Side-chain edits in a nanobody modelled against a bacterial nucleotidyltransferase domain

A phenylalanine projecting from a helix marked the site on the target, a bacterial nucleotidyltransferase domain-containing protein. All structures and outcomes described here were computed, not measured.

Target sequence: MRPYIEAYRRRIRGARVSRRQRAELARELALGCAQKLADEFGATRVYLCGSLAEGRFRLTSDIDLAVEGLAPEKFFKASAAIARFARDFDVDLIPFETYKYQAEILEKGQILYECNREQSVAPAQCCPKKRAGEVE

Starting nanobody: QVQLQESGGGLVQAGGSLRLSCAASGTDFSARPMGWYRQAPGKQREWVAGILPNGYADYADFVKGRFTISRDNAKNTVFLQMNSLKPEDTAVYYCNRANGRYPGRYTPWGKGTQVTVSS

Structure prediction before any mutation:
């Protein structure tokens, strides 16, 4: 069950929060961040990475995202917007195209959004089909 | 552990220039957006400039045209060239990673470097 983010925030705000509950909120917010990056800033792919993607999330962990297709001039504005959206956490956004550890993201990360899908997807993953010959 | 060492501050007359440096250690920041921040007495710390790993830079409106952020990824170092300095630029300057325009609530800060611009 995926409750509304605001209702979920209210339910857990005044209580002791487990690592699992915080990770669940983080995943829901990460999906919202990905959608916001796509809809408002034109991102074409968003990855979840770091401890949340790897199942080792802690109470003080960041939400770590990598973004593809985000114009460099929009980066800091986009990063600020998702930080406000997911203010329960610190959100770390990195540009995927120039990230030297791309292979780690592809191995251990999760795709949250990919632009070649025509409709909204479930929060866990898009069904990505990367085009052959992506050398551009 | 992450350590940030800011340097290059000092006393300068209005209209002068300074070049700040930030040496980072304890982690590789070359793949991360980085930023400069400043804090004047009695004010909150504010974002000054940010730079992407590929060198694309963005600036707060109050410093556009006067400051230039740059980075040397091989040396894990970030710079701020400050020209046409004004008395209102007087502050302690800090570097850090840029989570949006903020480094994050659990991210440690360096000691900073004092910039004082006399009229």
């Amino acid at each position: 069950m995926r409750p509304y983010i605001e209702a979920y925030r209210r339910r857990i705000r005044g209580a002791r929060v487990s690592r699992r509950q915080r990770a669940e909120l983080a995943r829901e917010l990460a999906l919202g961040c990905a959608q916001k990056l796509a809809d408002e800033f034109g991102a074409t792919r968003v990855y979840l990475c770091g401890s949340l993607a790897e199942g080792r999330f802690r109470l003080t962990s960041d939400i770590d995202l990598a973004v593809e297709g985000l114009a460099p001039e929009k980066f800091f504005k986009a990063s600020a917007a998702i930080a406000r959206f997911a203010r329960d956490f610190d959100v770390d956004l990195i540009p995927f195209e120039t990230y030297k550890y791309q292979a780690e993201i592809l191995e251990k990360g999760q795709i949250l959004y990919e632009c070649n899908r025509e409709q909204s997807v479930a929060p866990a993953q898009c069904c990505p089909k990367k085009r052959a010959g992506e050398v551009e | 552990q992450v350590q940030l060492q800011e340097s290059g501050g000092g006393l300068v007359q209005a209209g002068g220039s300074l070049r700040l440096s930030c040496a980072a250690s304890g982690t590789d920041f070359s793949a991360r957006p980085m930023g400069w921040y400043r804090q004047a007495p009695g004010k909150q710390r504010e974002w000054v400039a940010g730079i992407l790993p590929n060198g694309y830079a963005d600036y707060a409106d109050f410093v556009k045209g006067r400051f230039t952020i740059s980075r040397d990824n091989a040396k894990n170092t970030v710079f701020l060239q400050m020209n046409s300095l004004k008395p209102e630029d007087t502050a302690v300057y800090y570097c850090n990673r840029a989570n949006g325009r903020y480094p994050g609530r659990y991210t440690p800060w360096g000691k900073g470097t004092q910039v004082t611009v006399s009229s």

Numbering ran sequentially along each chain, without an antibody scheme, making that phenylalanine target F76. Each mutant was built on the best nanobody so far, called the parent.

The first mutant combined D58L in CDR2 with G100Y and G104A in CDR3. D58 had rested against target F76, the G100 backbone had hydrogen-bonded to target S79, and G104 had grazed target D90. Swapped into the parent, the edits impaired predicted binding. L58 retained its contact, while Y100 met target A80 but lost the hydrogen bond, which may require glycine's close approach.

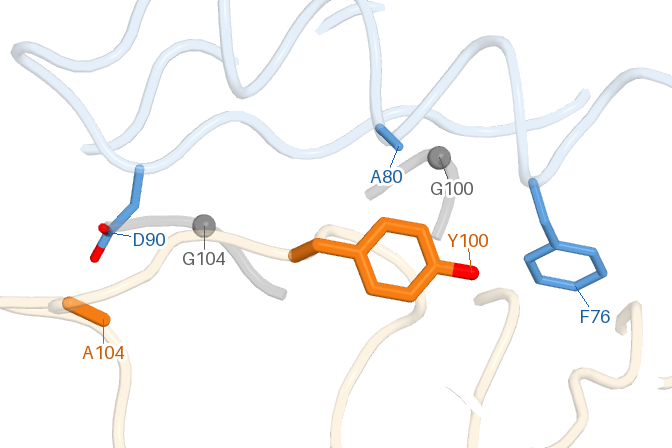
G100Y and G104A near target F76, A80 and D90, with the old binder laid onto the new pose (old side chains gray, new orange, target residues blue). In every panel, a dashed line is a polar contact in that particular model; the discussion ignores those that don't recur across predictions.

P33I in CDR1 and Y106R in CDR3 replaced a proline nestled against target F75, F76 and P95 and a tyrosine against target T60. They yielded a looser predicted binder. I33 kept only target F76, R106 made glancing contacts, and binder D28 lost its salt bridge to target K100. Poorer hydrophobic packing plausibly contributed.

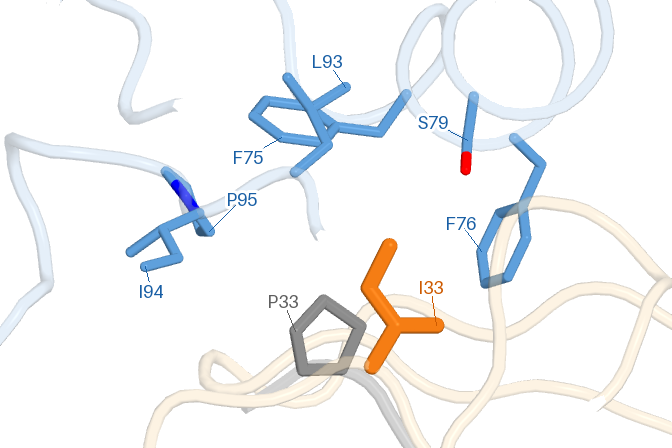
P33I beside target F75, F76 and P95.

L52F in CDR2 and N99A in CDR3 altered a leucine contacting target P72, F75 and F76 and an asparagine contacting target V91 and D92. The pair appeared highly detrimental to modelled binding. F52 exchanged target P72 for P95, while A99 seemed too short to pack against the target strand.

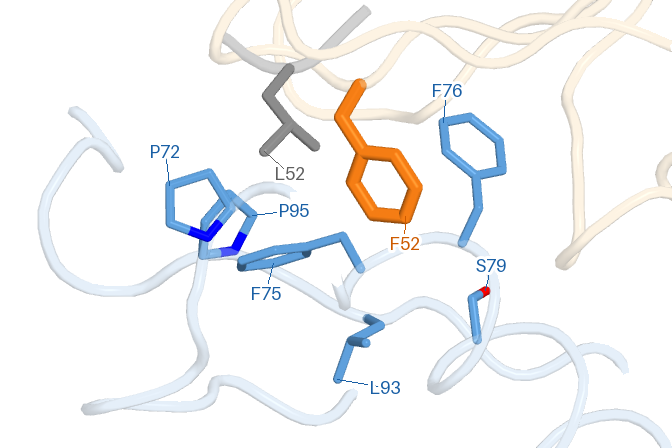
L52F among target P72, F75, F76 and P95.

D28T, G50S and G104A spanned all three CDRs. D28 had paired with target K100, while the glycines had brushed target F76 and D90, respectively. Predicted binding suffered greatly. No reliable pose emerged, so removal of the salt bridge remained only a possible cause.

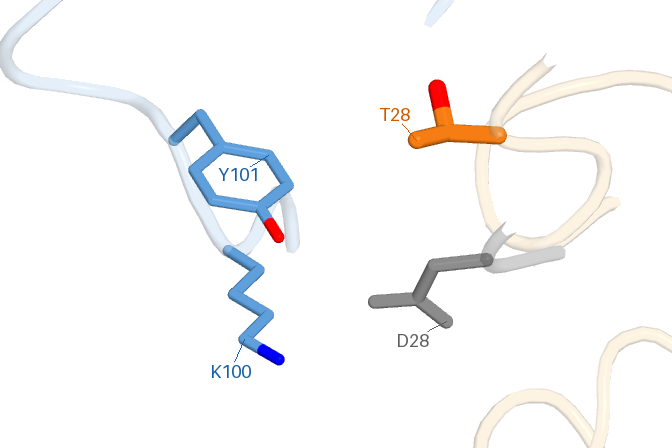
D28T with target K100 and Y101.

L52F returned with G104L, changing the leucine on target P72, F75 and F76 and the glycine near target D90. The model indicated a weaker interface. L104 settled against target D90, but F52 lost target P72, and binder P33 lost target F76 and P95. The larger ring may have fitted this patch less well than leucine.

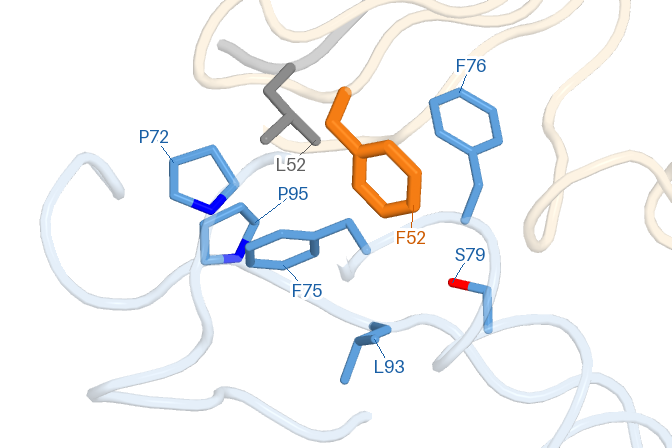
L52F with target P72, F75, F76 and P95.

I51P and N54P in CDR2 accompanied Y106V. I51 had skimmed target F76, N54 had skimmed target P72 and T98, and Y106 had leaned on target T60. Introduced into the parent, the edits severely impaired predicted binding. The nanobody could not be placed with confidence, perhaps because the prolines distorted the CDR2 backbone.

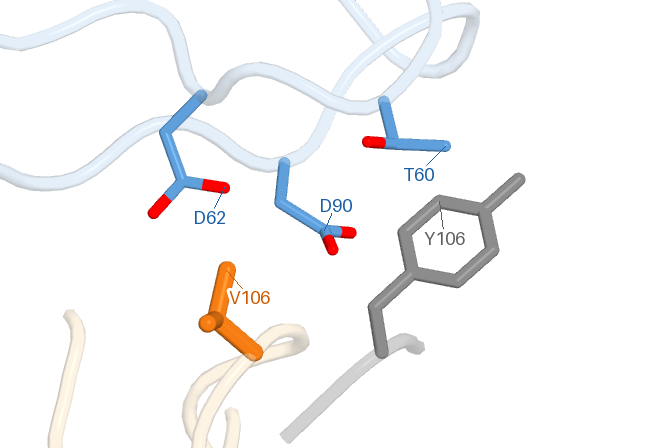
Y106V near target T60, D62 and D90, with the mutant laid onto the parent's pose.

D28R and P33K put positive charges in CDR1, replacing the partner of target K100 and the proline against target F75, F76 and P95. They gave a much looser predicted binder. No dependable pose was found; repulsion from target K100 and a charge on a hydrophobic patch were both plausible reasons.

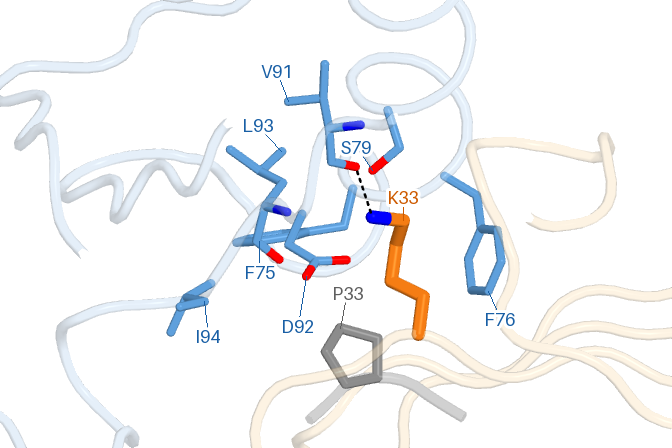
P33K with target F75, F76 and D92.

L52E, R97K and G104R changed the leucine on target P72, F75 and F76, a CDR3 arginine paired with target D62, and the glycine near target D90. They appeared strongly detrimental to computed binding. K97 and R104 both formed salt bridges with target aspartates, but E52 lost target P72, and binder N99 stopped packing on the strand. The ion pairs probably could not offset lost packing and a carboxylate against the target phenylalanines.

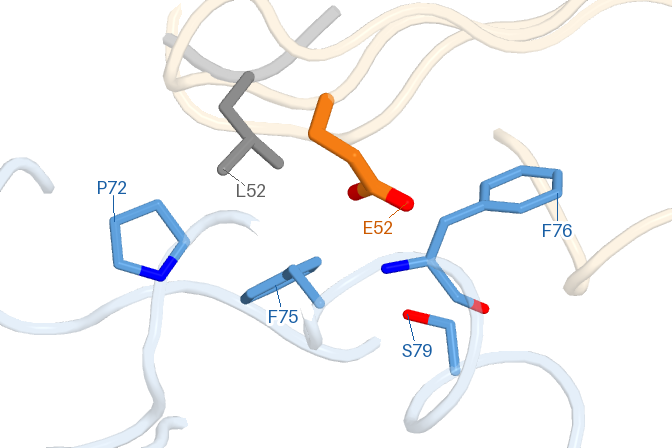
L52E beside target P72, F75 and F76.

R101Y and T107G lay in CDR3, where R101 had only grazed target F76 and T107 had no lasting contact. Predicted binding improved, and this mutant became the parent. Y101 lay against target F76 and A80, while binder Y102 gained packing on target A80 and a hydrogen bond to target R84. Aromatic coverage of the helix likely helped, although G107, still without steady contact, may have relaxed the loop.

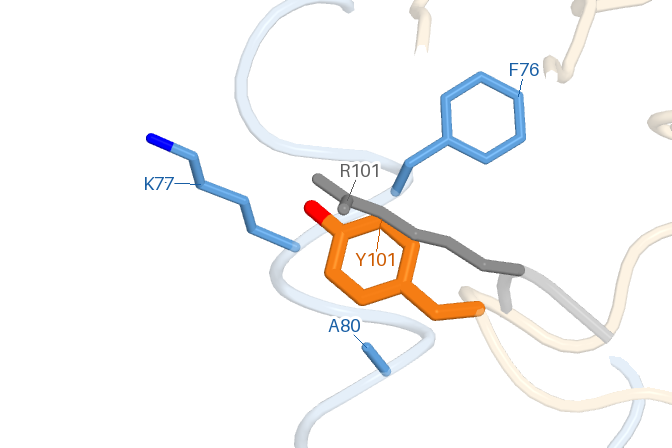
R101Y beside target F76, K77 and A80.

Y56R in CDR2 and N99H replaced a tyrosine on target P72 and E73 and an asparagine now only brushing target S79, A83, V91 and D92. The model left the interface about as strong, and the parent was retained. R56 kept the same partners and H99 hydrogen-bonded to the target V91 backbone, while binder P53 lost target P95. Gains and losses may have balanced.

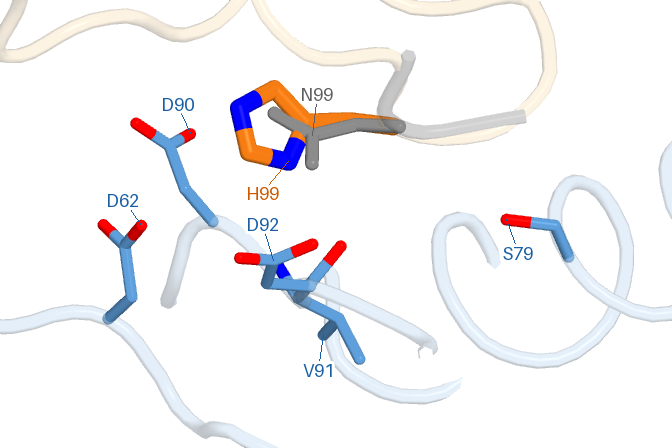
N99H near target S79, V91 and D92.

R32V in CDR1 and R97H removed arginines that had both formed salt bridges with target D92, R97 also reaching target D62. Placed in the parent, they impaired predicted binding. Neither replacement held a steady contact, suggesting that the acidic patch needed at least one of these partners.

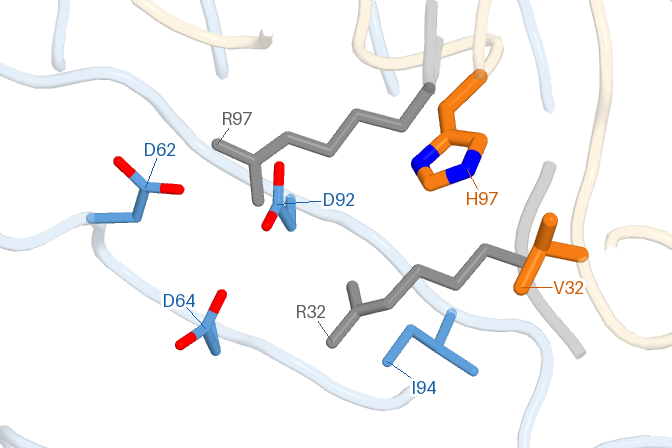
R97H and R32V with target D62, D64, D92 and I94.

S30R in CDR1, G50L in CDR2 and Y102K in CDR3 replaced a serine lightly touching target K100, a glycine brushing target F76, and the tyrosine along target A80, A83 and R84. They yielded a looser predicted binder. L50 met target F76, but R30 sat near the like charge of target K100 and K102 lost the helix, either of which could have been costly.

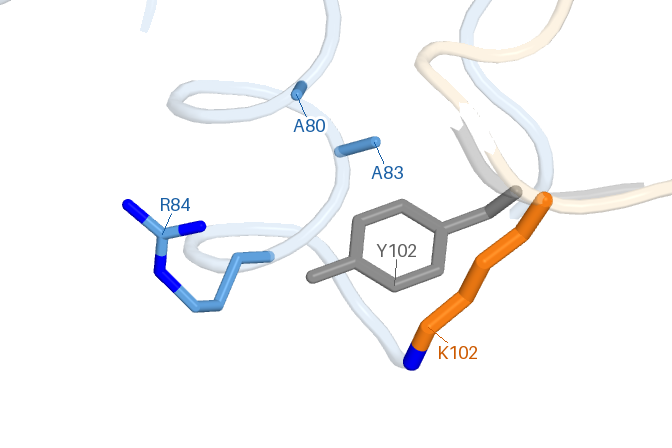
Y102K with target A80, A83 and R84.

Y56R and R97T replaced the tyrosine on target P72 and E73 and the arginine bridging target D62 and D92. They appeared very detrimental to predicted binding. R56 kept its partners, but T97 had none, the pose shifted, and binder G100 lost its bond to target S79. Since Y56R had been tolerated alongside N99H, losing R97 was the likelier cause.

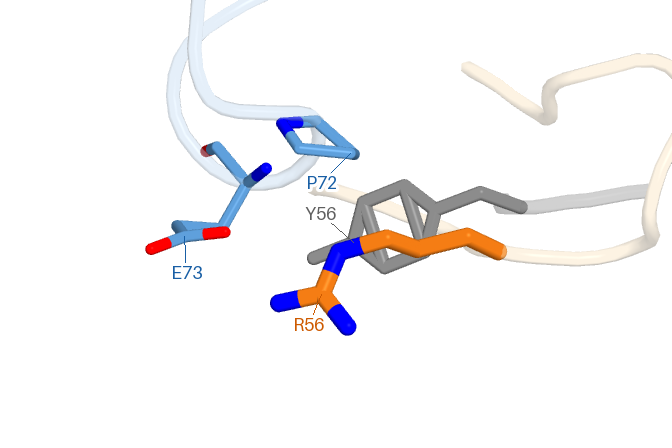
Y56R beside target P72 and E73.

P53W in CDR2, G100I and G104N changed residues that had, respectively, contacted target P95, hydrogen-bonded to target S79 and grazed target D90. Modelled binding suffered badly. W53 added target T98, I100 met target F76 and N104 pressed on target D90, but the S79 bond vanished and binder Y101 and Y102 lost helix contacts. Added bulk probably displaced CDR3.

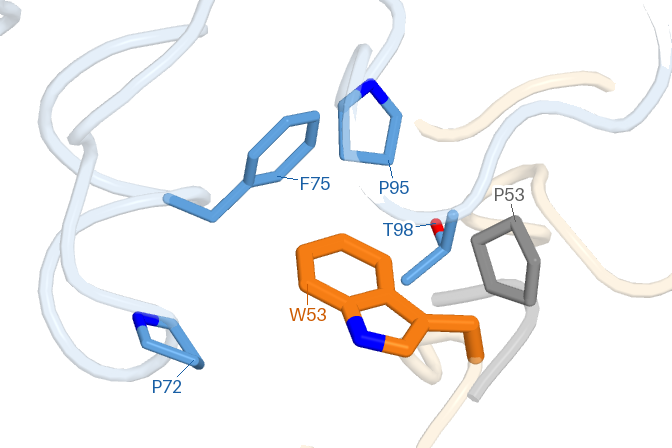
P53W among target P72, F75, P95 and T98.

A98D and Y106R altered CDR3, where A98 had skimmed target F76 and Y106 had contacted target T60 and made a backbone hydrogen bond to target D90. The model indicated a stronger interface, and both edits were carried forward. D98 lay against target F76, while R106 kept the backbone bond, packed against target D90 and bonded to the target D88 backbone. A closer fit to this loop may have outweighed repulsion from nearby target R22, although Y106R had also featured, with P33I, in a mutant predicted to be weaker.

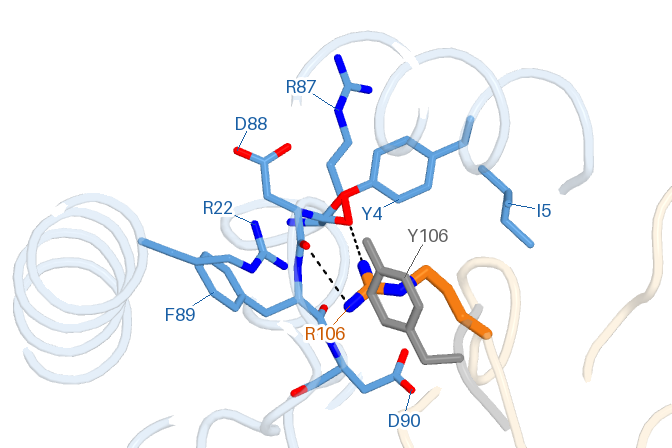
Y106R near target R22, D88, F89 and D90, with the old binder laid onto the new pose.

R32Y, N54Q and D58E changed the arginine paired with target D92, an asparagine grazing target T98 and the aspartate on target F76. Swapped into the parent, they boosted predicted binding and were kept. Y32 rested on target D92 and I94, Q54 and E58 retained the old contacts, and binder N99 and R105 bonded to the target V91 backbone. With binder R97 still pairing with target D92, packing could apparently replace the lost salt bridge, though no edit was isolated.

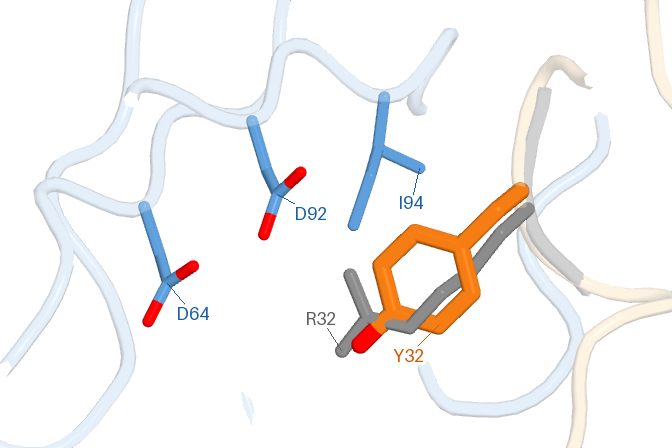
R32Y beside target D64, D92 and I94.

The best design carried R32Y, N54Q, D58E, A98D, R101Y, Y106R and T107G, and was predicted to bind far better than the starting nanobody.

Final sequence: QVQLQESGGGLVQAGGSLRLSCAASGTDFSAYPMGWYRQAPGKQREWVAGILPQGYAEYADFVKGRFTISRDNAKNTVFLQMNSLKPEDTAVYYCNRDNGYYPGRRGPWGKGTQVTVSS

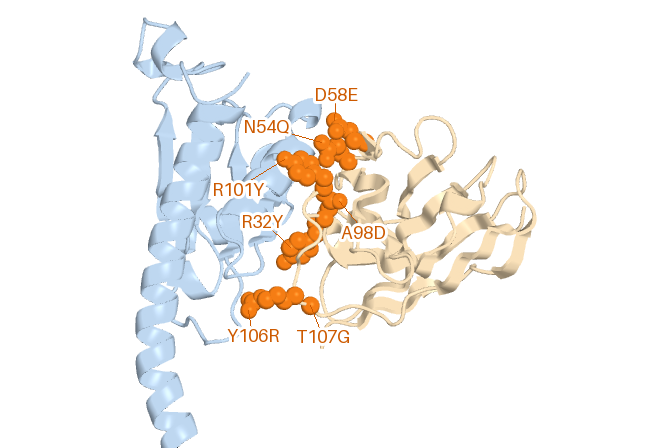
The final complex, with the target pale blue, the binder pale orange and side chains differing from the start as orange spheres.

The predictions favored compact nonpolar residues, binder P33, L52 and P53, on the patch formed by target P72, F75, F76 and P95. They favored tyrosines at binder 101 and 102 along the helix, and at 32 against target I94. Charges were matched, with binder R97 and R105 facing the target aspartates and D28 facing target K100, while binder N99, R106 and G107 hydrogen-bonded around target D90 and V91. Mutants with charges at binder 33 or 52, bulk at 100, new CDR2 prolines or a replacement for R97 were disfavored, although every such preference was inferred from edits made in combination.